# Antibody Fv designs against the phage D108 negative regulator of transcription

An aspartate on a helix marks this site on the negative regulator of transcription from Escherichia phage D108. In the starting antibody Fv, heavy-chain loops gather around it and hydrogen-bond to both its side chain and its backbone.

Target: MHMNKRTNRQDWHRADIVAELRKRNMSLAELGRSNHLSSSTLKNALDKRYPKAEKIIADALGMTPQDIWPSRY

Starting design: VH: QVQLVQSGAEVKKPGASVKVSCKASGYTFDDSHMHWVRQAPGQGLEWMGYISPSIDFPKYNEKFKGKATMTSDTSASTAYMELSSLRSDDTAVYYCARQRLGRRRAMDYWGQGTTVTVSS VL: DIVMTQSPSTLSASVGDRVTITCKASQSVSKYLAWYQQKPGKAPKLLISDASTLQSGVPSRFSGSGSGTEFTLTISSLQPDDFATYFCQQYNYIPYTFGQGTKLEIK

In silico complex, binder last:
Amino acid sequence: MHMNKRTNRQDWHRADIVAELRKRNMSLAELGRSNHLSSSTLKNALDKRYPKAEKIIADALGMTPQDIWPSRY
Amino acid sequence: QVQLVQSGAEVKKPGASVKVSCKASGYTFDDSHMHWVRQAPGQGLEWMGYISPSIDFPKYNEKFKGKATMTSDTSASTAYMELSSLRSDDTAVYYCARQRLGRRRAMDYWGQGTTVTVSS
Amino acid sequence: DIVMTQSPSTLSASVGDRVTITCKASQSVSKYLAWYQQKPGKAPKLLISDASTLQSGVPSRFSGSGSGTEFTLTISSLQPDDFATYFCQQYNYIPYTFGQGTKLEIK
């Protein structure tokens, strides 16, 4: 069991995730099509733990899932 | 020690294609994106796109869609870029460059460059 | 596309001089601005990331500042090894874009 003591980082707000994707000329719909998942499947990762979708979104942002959702890891 | 070693210079005729390789060592290949940047003679640098080996996903600068195809082979720690339907204005030095995942980062290590010359 | 405009295009200076190169973005790129050094026949080398973060192994005479649309690269005391072409690059928006370069020549 990992403890994340000493970090004050918050999970990114879903609006910030969408905005960063748009700066990269991406949308959840396009990212879903490219990875053979529906946009609703990717949207679920914005609200709850979904490791596969989290990895896809984080990679598109040039980040790791831990960088975007530190509370989940 | 991080190292990116690119394939050798190529001379091609118009209409041909070329595939440039970029072999990485000294880091976990899947923990980074591999970018491609070109520099035409006497010109500045131009970003072409990247390949994500981790999810097997290329992202292109729109200018190079249809011209460039970016792929990777994780087992060989190698990224590839293929240029199709070559024209004389595709003559340039092509660089690969690493971008580590985990925060928005700059491209920190570059390959030595591959000169592609397209002439009749 | 974000246009990155460097000034000056060419700069002549002597060893020991303090030099400043500027980079303007056509819209805000926040802090996501890098500086590269390129010598003839060589690949670019990353000097500065995040506008002001010095890369490991880069001499402390190099510094960067700015955010948003205006950025500077400063060399506090020019050394012979510093004569090269310098590029800024934004990585806030795809496509990533570079400035046209600044050639720093020995006087």
């Amino acid at each position: 069991m990992h403890m994340n003591k000493r970090t004050n980082r918050q999970d990114w707000h879903r609006a910030d995730i969408v905005a960063e994707l748009r700066k990269r000329n991406m949308s959840l719909a396009e990212l879903g099509r490219s990875n053979h998942l529906s946009s609703s499947t990717l949207k679920n990762a914005l609200d709850k733990r979904y490791p596969k979708a989290e990895k896809i979104i984080a990679d598109a942002l040039g980040m790791t899932p831990q960088d975007i959702w530190p509370s989940r890891y | 020690q991080v190292q990116l070693v690119q394939s050798g210079a190529e001379v091609k005729k118009p209409g041909a294609s070329v595939k440039v390789s970029c072999k990485a060592s000294g880091y976990t290949f899947d923990d980074s994106h591999m970018h491609w940047v070109r520099q035409a003679p006497g010109q500045g640098l131009e970003w072409m796109g990247y390949i994500s080996p981790s999810i097997d996903f290329p992202k292109y600068n729109e200018k190079f869609k249809g011209k460039a195809t970016m792929t990777s082979d994780t087992s060989a720690s190698t990224a590839y870029m293929e240029l199709s339907s070559l024209r004389s204005d595709d003559t340039a030095v092509y660089y690969c460059a690493r971008q580590r995942l985990g925060r928005r980062r700059a491209m920190d290590y570059w390959g030595q460059g591959t000169t592609v010359t397209v002439s009749s | 596309d974000i246009v990155m405009t460097q000034s000056p295009s060419t700069l002549s200076a002597s060893v020991g001089d303090r030099v400043t190169i500027t980079c303007k973005a056509s819209q805000s790129v926040s802090k996501y601005l890098a500086w590269y050094q390129q010598k003839p026949g060589k690949a670019p080398k990353l000097l500065i990331s995040d506008a002001s973060t010095l890369q490991s192994g880069v001499p402390s005479r190099f510094s960067g500042s700015g955010s948003g649309t205006e950025f500077t690269l400063t060399i506090s005391s020019l050394q012979p090894d510093d004569f090269a072409t310098y590029f800024c690059q934004q990585y806030n928006y795809i496509p990533y874009t570079f400035g046209q370069g600044t050639k720093l020549e020995i006087k």

All structures and effects on binding described here are computed predictions, not measurements. Numbering is sequential along each chain and follows no antibody convention.

The aspartate is target Asp59, initially held by heavy-chain His33, Ser52 and Ile55. Heavy-chain Phe57 and Lys59 cover target Met26, while heavy-chain Leu101 and Gly102 meet the target loop at Gly62. Light-chain Tyr93 and Ile94 lie against target Lys23 and Arg24, respectively.

Design 1. By prediction, light-chain I94F appears to be neutral for binding. Isoleucine at this CDR-L3 position rests against target Arg24 and shares a backbone hydrogen bond with target Lys23. Phenylalanine keeps both contacts and adds a hydrogen bond from its backbone to target Asn25. The addition brings no clear benefit here, so the starting design stays.

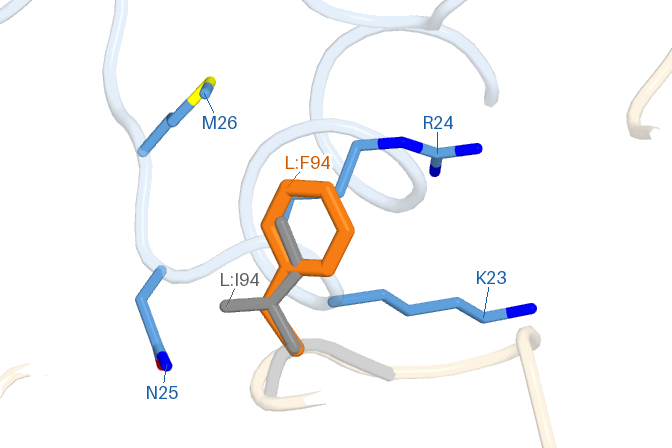
Light-chain I94F, with the old side chain in gray, the new one in orange and target Lys23, Arg24, Asn25 and Met26 in blue. Each close-up shows one of several predicted models, with close polar atoms joined by dashes; the text counts only contacts that most of the models share.

Design 2. As far as predicted binding goes, heavy-chain R104W is highly detrimental. The CDR-H3 arginine forms a salt bridge with target Glu20, although it also sits near the positive charges of target Lys23 and Arg24. With tryptophan, the binder cannot be placed reliably on the target. A bulky, rigid ring may fit poorly among these charged side chains.

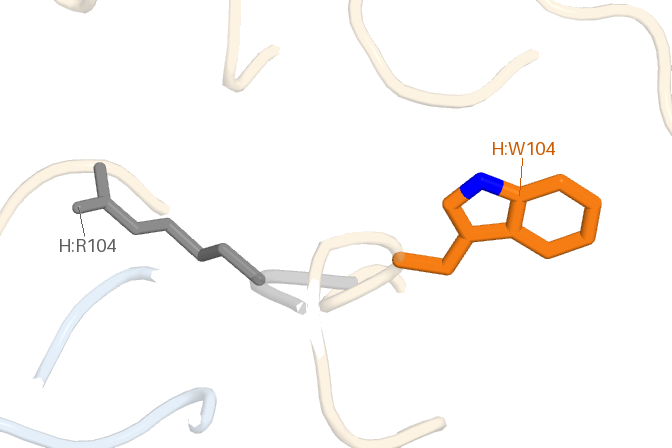
Heavy-chain R104W, old and new binders superimposed, with no target residue close enough to draw.

Design 3. The binder is modified through heavy-chain R104G and light-chain K31R+I94F+Y96W, and its predicted affinity falls. Glycine gives up the salt bridge to target Glu20, while light-chain positions 31 and 96 make no lasting contact before or after. The binder adopts a different pose, moving light-chain residue 94 from target Lys23 and Arg24 to Gly62, Met63 and Thr64. No single substitution can be blamed.

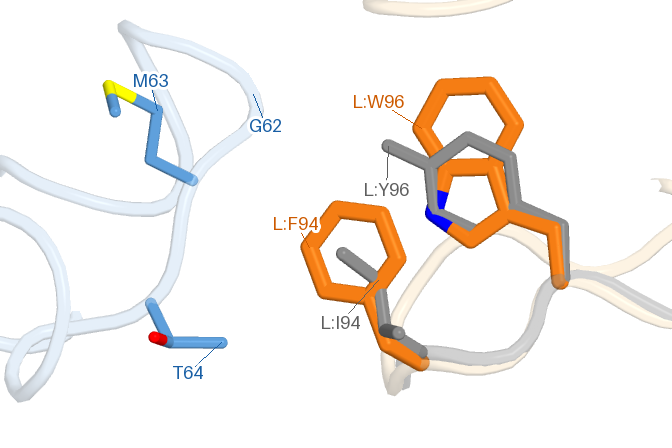
Light-chain I94F+Y96W, binders superimposed, with target Gly62, Met63 and Thr64.

Design 4. With heavy-chain G102H in place, the binder is predicted to fall far short of the best design so far. The glycine makes a backbone-to-backbone hydrogen bond with target Gly62, and histidine leaves no dependable model of the complex. Such a close approach between loops may need glycine's small size or its unusual backbone freedom.

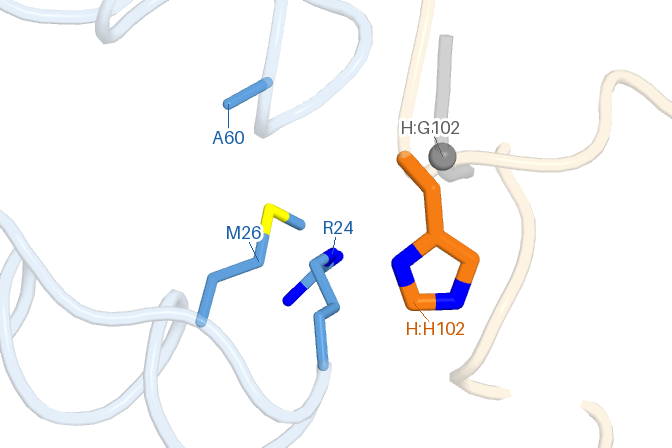
Heavy-chain G102H, binders superimposed, with target Arg24, Met26 and Ala60.

Design 5. What heavy-chain P58A+Q99E+R104G with light-chain I94S does to modelled binding is reduce it sharply. Heavy-chain Pro58 and Gln99 have no stable target contacts to lose, but the other substitutions remove the side chains that pair with target Glu20 and lean on target Arg24. The new complex is too uncertain to show which change matters.

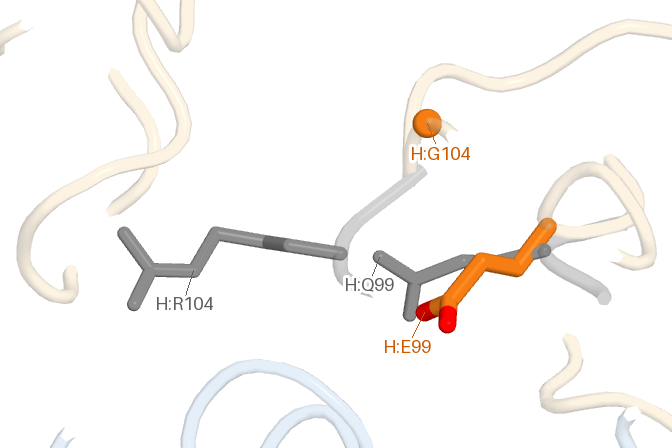
Heavy-chain Q99E+R104G, binders superimposed, with no target residue close enough to draw.

Design 6. If the binder takes on light-chain Y93M, its engagement with the target is expected to be severely impaired. The tyrosine lies against target Lys23, and with methionine no convincing binding arrangement emerges. An aromatic ring offers a broad, flat face to a lysine side chain, which flexible methionine probably cannot reproduce.

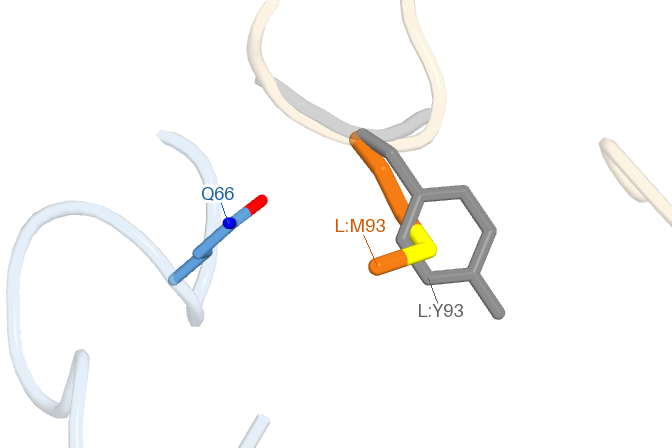
Light-chain Y93M, binders superimposed, with target Gln66.

Design 7. In the calculations, heavy-chain D30T+A106P with light-chain I94F+Y96W appears to boost binding greatly. Of the new residues, only light-chain Phe94 touches the target consistently, keeping the contacts with Lys23 and Arg24 and adding a backbone hydrogen bond to Asn25. Since I94F alone is neutral in design 1, these contacts do not explain the gain. Heavy-chain Pro106 might stiffen CDR-H3 and light-chain Trp96 might support the neighbouring loops, but neither is tested alone. All four substitutions are carried forward.

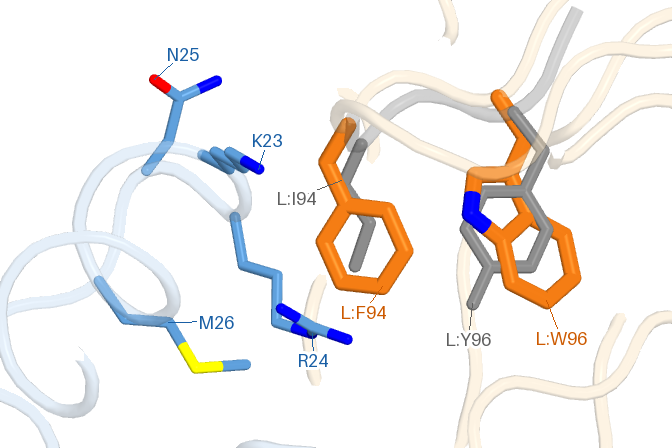
Light-chain I94F+Y96W with target Lys23, Arg24, Asn25 and Met26.

Design 8. For computed binding, heavy-chain S54Q+K59D+G102Y with light-chain Y93D is strongly detrimental. In the best design so far, heavy-chain Lys59 hydrogen-bonds to the backbone of target Asn25, lies along Asn25 and Met26, and forms a salt bridge with Glu30, which an aspartate would tend to repel. The set also replaces the glycine beside target Gly62, the ring on target Lys23 and a serine at the interface's edge. No trustworthy pose results, and any of these changes could contribute.

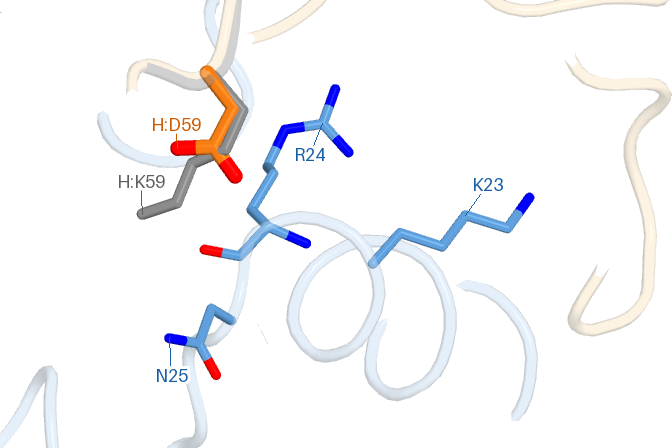
Heavy-chain K59D, binders superimposed, with target Lys23, Arg24 and Asn25.

Design 9. The binder is altered by heavy-chain P58A, and its predicted affinity rises slightly. Neither proline nor alanine holds a target contact at this CDR-H2 position, but the adjacent heavy-chain Phe57 regains the packing on target Met26 seen in the starting design. Removing the proline may let the loop settle a little better. The substitution is kept.

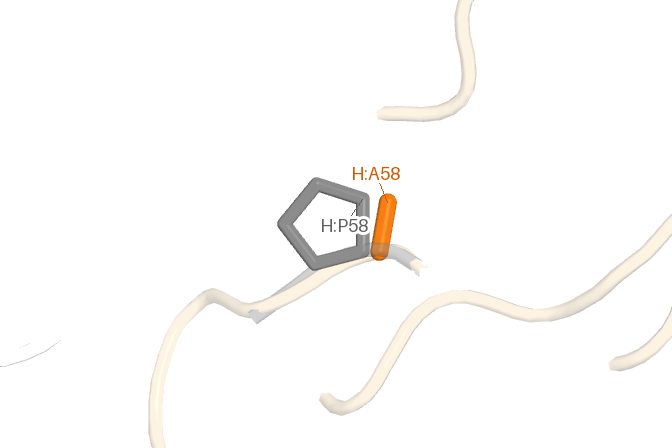
Heavy-chain P58A, with no target residue close enough to draw.

Design 10. With light-chain Y93W in place, the modelled binder appears to match the best design so far. Tryptophan rests on target Lys23 just as tyrosine does. Taken with the methionine of design 6, this suggests that the position needs an aromatic face and gains little from a larger one. Tyrosine stays.

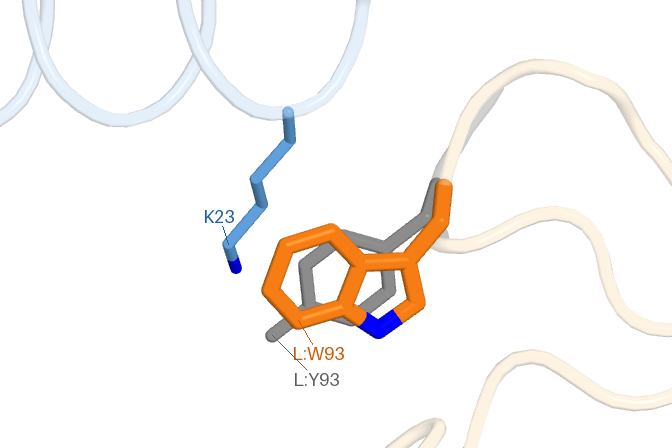
Light-chain Y93W with target Lys23.

Design 11. The effect of heavy-chain S54D on predicted binding is to weaken it greatly. The serine only grazes target Lys55 and Asp59, yet with aspartate the binder finds no well-defined position. A plausible cause is a negative charge placed beside target Asp59, where repulsion could outweigh any attraction to target Lys55 and disturb the surrounding hydrogen bonds.

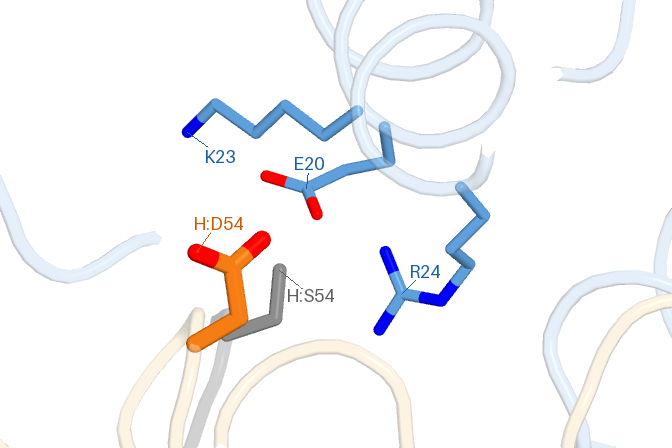
Heavy-chain S54D, binders superimposed, with target Glu20, Lys23 and Arg24.

Design 12. If the binder takes on heavy-chain R104G, its engagement with the target is predicted to be enhanced. Glycine makes no persistent contact, so the salt bridge to target Glu20 goes, but so does the positive charge near target Lys23 and Arg24. Heavy-chain Leu101 now reaches target Met63, and light-chain Asn92 hydrogen-bonds to target Lys23. Tryptophan also removes the charge in design 2, so the benefit probably depends on freeing space as well, or on the substitutions adopted since. R104G, which designs 3 and 5 test only in combination, is carried forward.

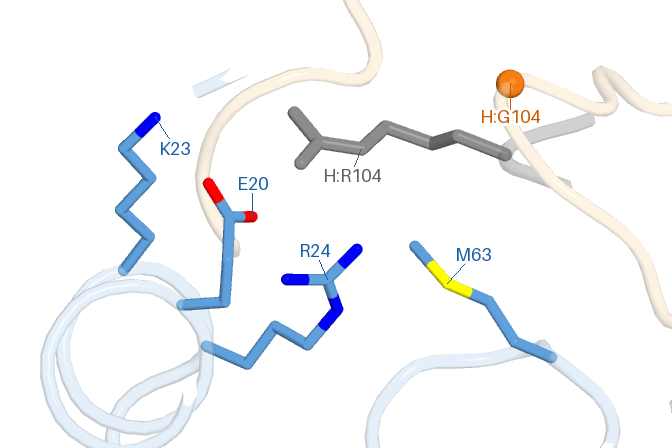
Heavy-chain R104G with target Glu20, Lys23, Arg24 and Met63.

Design 13. By prediction, light-chain Y32L appears to be neutral. Leucine loses the CDR-L1 tyrosine's hydrogen bond to target His2, and light-chain Phe94 loses its bond to target Asn25. Meanwhile, heavy-chain Arg103 gains hydrogen bonds to the backbone of target Lys5 and Arg6. The losses and gains may roughly cancel, and tyrosine is retained.

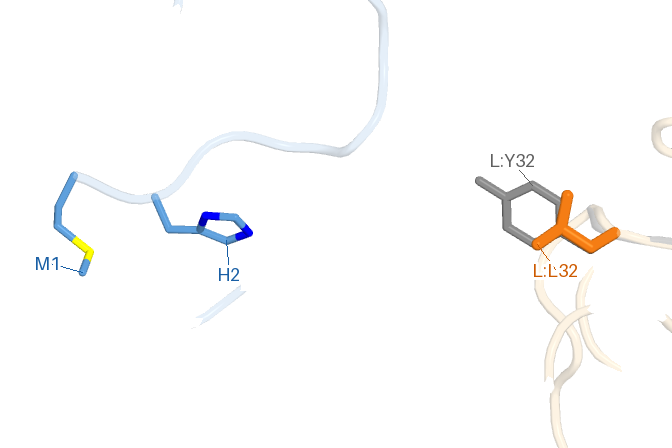
Light-chain Y32L with target Met1 and His2.

Design 14. As far as modelled binding goes, light-chain F94L is detrimental. Leucine preserves the backbone hydrogen bonds to target Lys23 and Asn25 and still lies against target Arg24, so the contacts alone do not account for the decline. A flat ring may simply cover the arginine better than a branched aliphatic group.

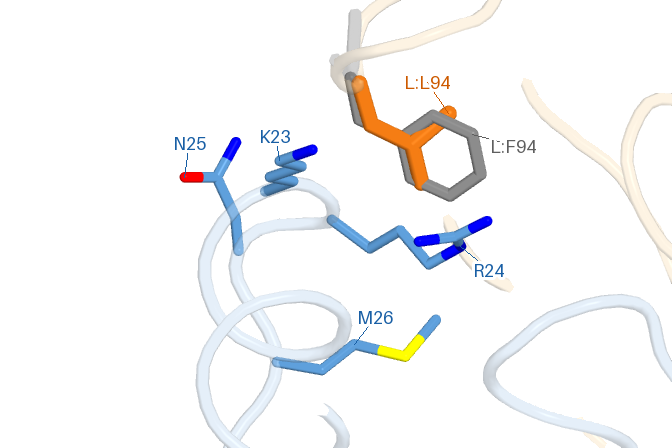
Light-chain F94L with target Lys23, Arg24, Asn25 and Met26.

Design 15. Through light-chain F94I the binder returns to its original residue, and its computed affinity falls. Isoleucine keeps the contacts with target Lys23 and Arg24 but lacks the bond to Asn25. Elsewhere, heavy-chain Ile55 comes away from target Lys55, and light-chain Asn92 loses its hydrogen bond to target Lys23. The two residues are interchangeable in design 1, so phenylalanine's advantage seems to depend on the other substitutions now present.

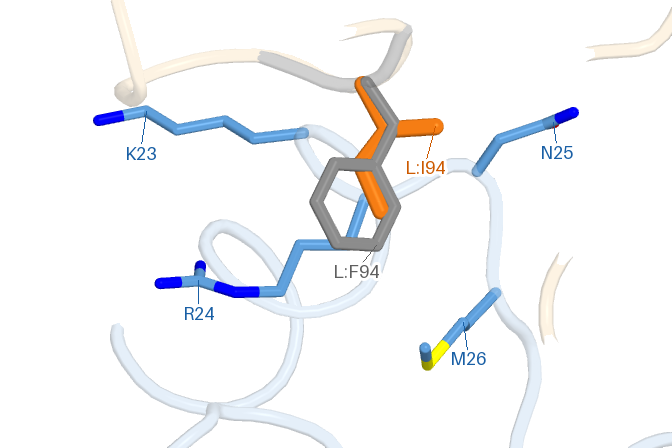
Light-chain F94I with target Lys23, Arg24, Asn25 and Met26.

Design 16. With heavy-chain Y50M+S52Y+F57V+K59H in place, the binder is expected to underperform the best design so far by a wide margin. Each replaced CDR-H2 residue has a role: Tyr50 touches target Met26, Ser52 hydrogen-bonds to target Asp59, and Phe57 covers target Met26, Leu31 and Ser34. Heavy-chain Lys59 engages target Asn25, Met26 and Glu30. No reliable complex is obtained, perhaps because nonpolar packing and polar pairing are disrupted together, and the individual effects cannot be separated.

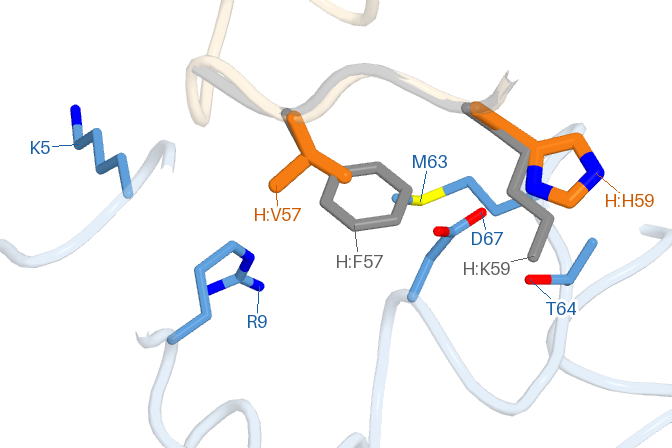
Heavy-chain F57V+K59H, binders superimposed, with target Lys5, Arg9, Met63, Thr64 and Asp67.

Design 17. What heavy-chain R103L does to predicted binding is essentially nothing. Leucine keeps the arginine's packing against target Asp67 and also reaches Met63, suggesting that the charge is dispensable. Heavy-chain Tyr50, Ile55 and Phe57 gain contacts with target Ala60. In exchange, heavy-chain Phe57 leaves target Met26, heavy-chain Leu101 leaves target Met63, and light-chain Phe94 loses its bond to target Asn25. Arginine stays.

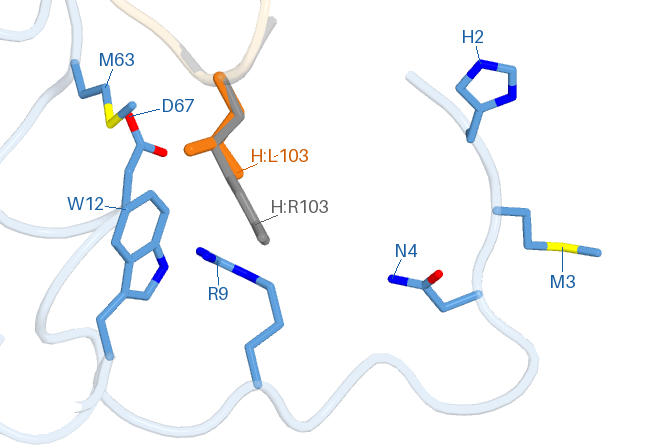
Heavy-chain R103L with target residues including Trp12, Met63 and Asp67.

Design 18. If the binder takes on light-chain F94W, its predicted engagement with the target is greatly impaired. Tryptophan retains the contacts with target Lys23 and Arg24 and extends to Met26, but the hydrogen bond to target Asn25 disappears. That bond is also lost in the neutral designs 13 and 17, so the likelier problem is a ring too large for the space.

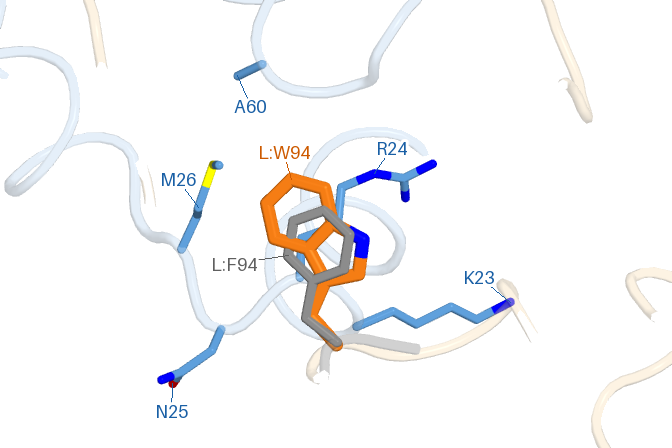
Light-chain F94W with target Lys23, Arg24, Asn25, Met26 and Ala60.

The best design overall is design 12, which carries heavy-chain D30T+P58A+R104G+A106P and light-chain I94F+Y96W. It is predicted to bind far better than the starting design, and its interface is modelled with confidence.

Final design: VH: QVQLVQSGAEVKKPGASVKVSCKASGYTFTDSHMHWVRQAPGQGLEWMGYISPSIDFAKYNEKFKGKATMTSDTSASTAYMELSSLRSDDTAVYYCARQRLGRGRPMDYWGQGTTVTVSS VL: DIVMTQSPSTLSASVGDRVTITCKASQSVSKYLAWYQQKPGKAPKLLISDASTLQSGVPSRFSGSGSGTEFTLTISSLQPDDFATYFCQQYNYFPWTFGQGTKLEIK

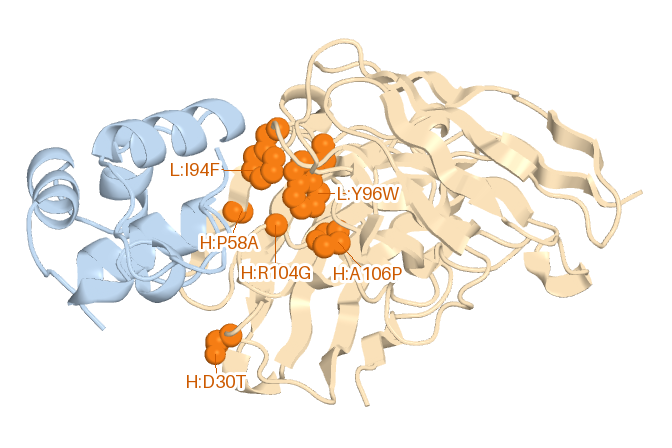
The whole final complex, with the target in pale blue, the binder in pale orange and side chains that differ from the start as orange spheres.

Against this target, the predictions favor an interface built around target Asp59, with heavy-chain His33 and Ser52 supplying hydrogen bonds and Ile55 supplying nonpolar packing. Aromatic heavy-chain Tyr50 and Phe57 cover target Met26, and a positive heavy-chain Lys59 pairs with target Glu30. These roles rest mainly on modelled contacts, since none of these positions is varied alone.

Single substitutions give firmer guidance. The predictions favor glycine at heavy-chain 102, beside target Gly62, and, in the improved background, glycine at heavy-chain 104 and marginally alanine at heavy-chain 58. Against target Lys23 and Arg24 they favor rings: tyrosine or tryptophan at light-chain 93 and phenylalanine at light-chain 94, kept together with heavy-chain Thr30 and Pro106 and light-chain Trp96. Light-chain 32 and heavy-chain 103 both tolerate leucine. The changes predicted to be best avoided are an acidic residue at heavy-chain 54, bulky rings at heavy-chain 102 or 104, loss of the ring at light-chain 93, and an aliphatic or oversized side chain at light-chain 94.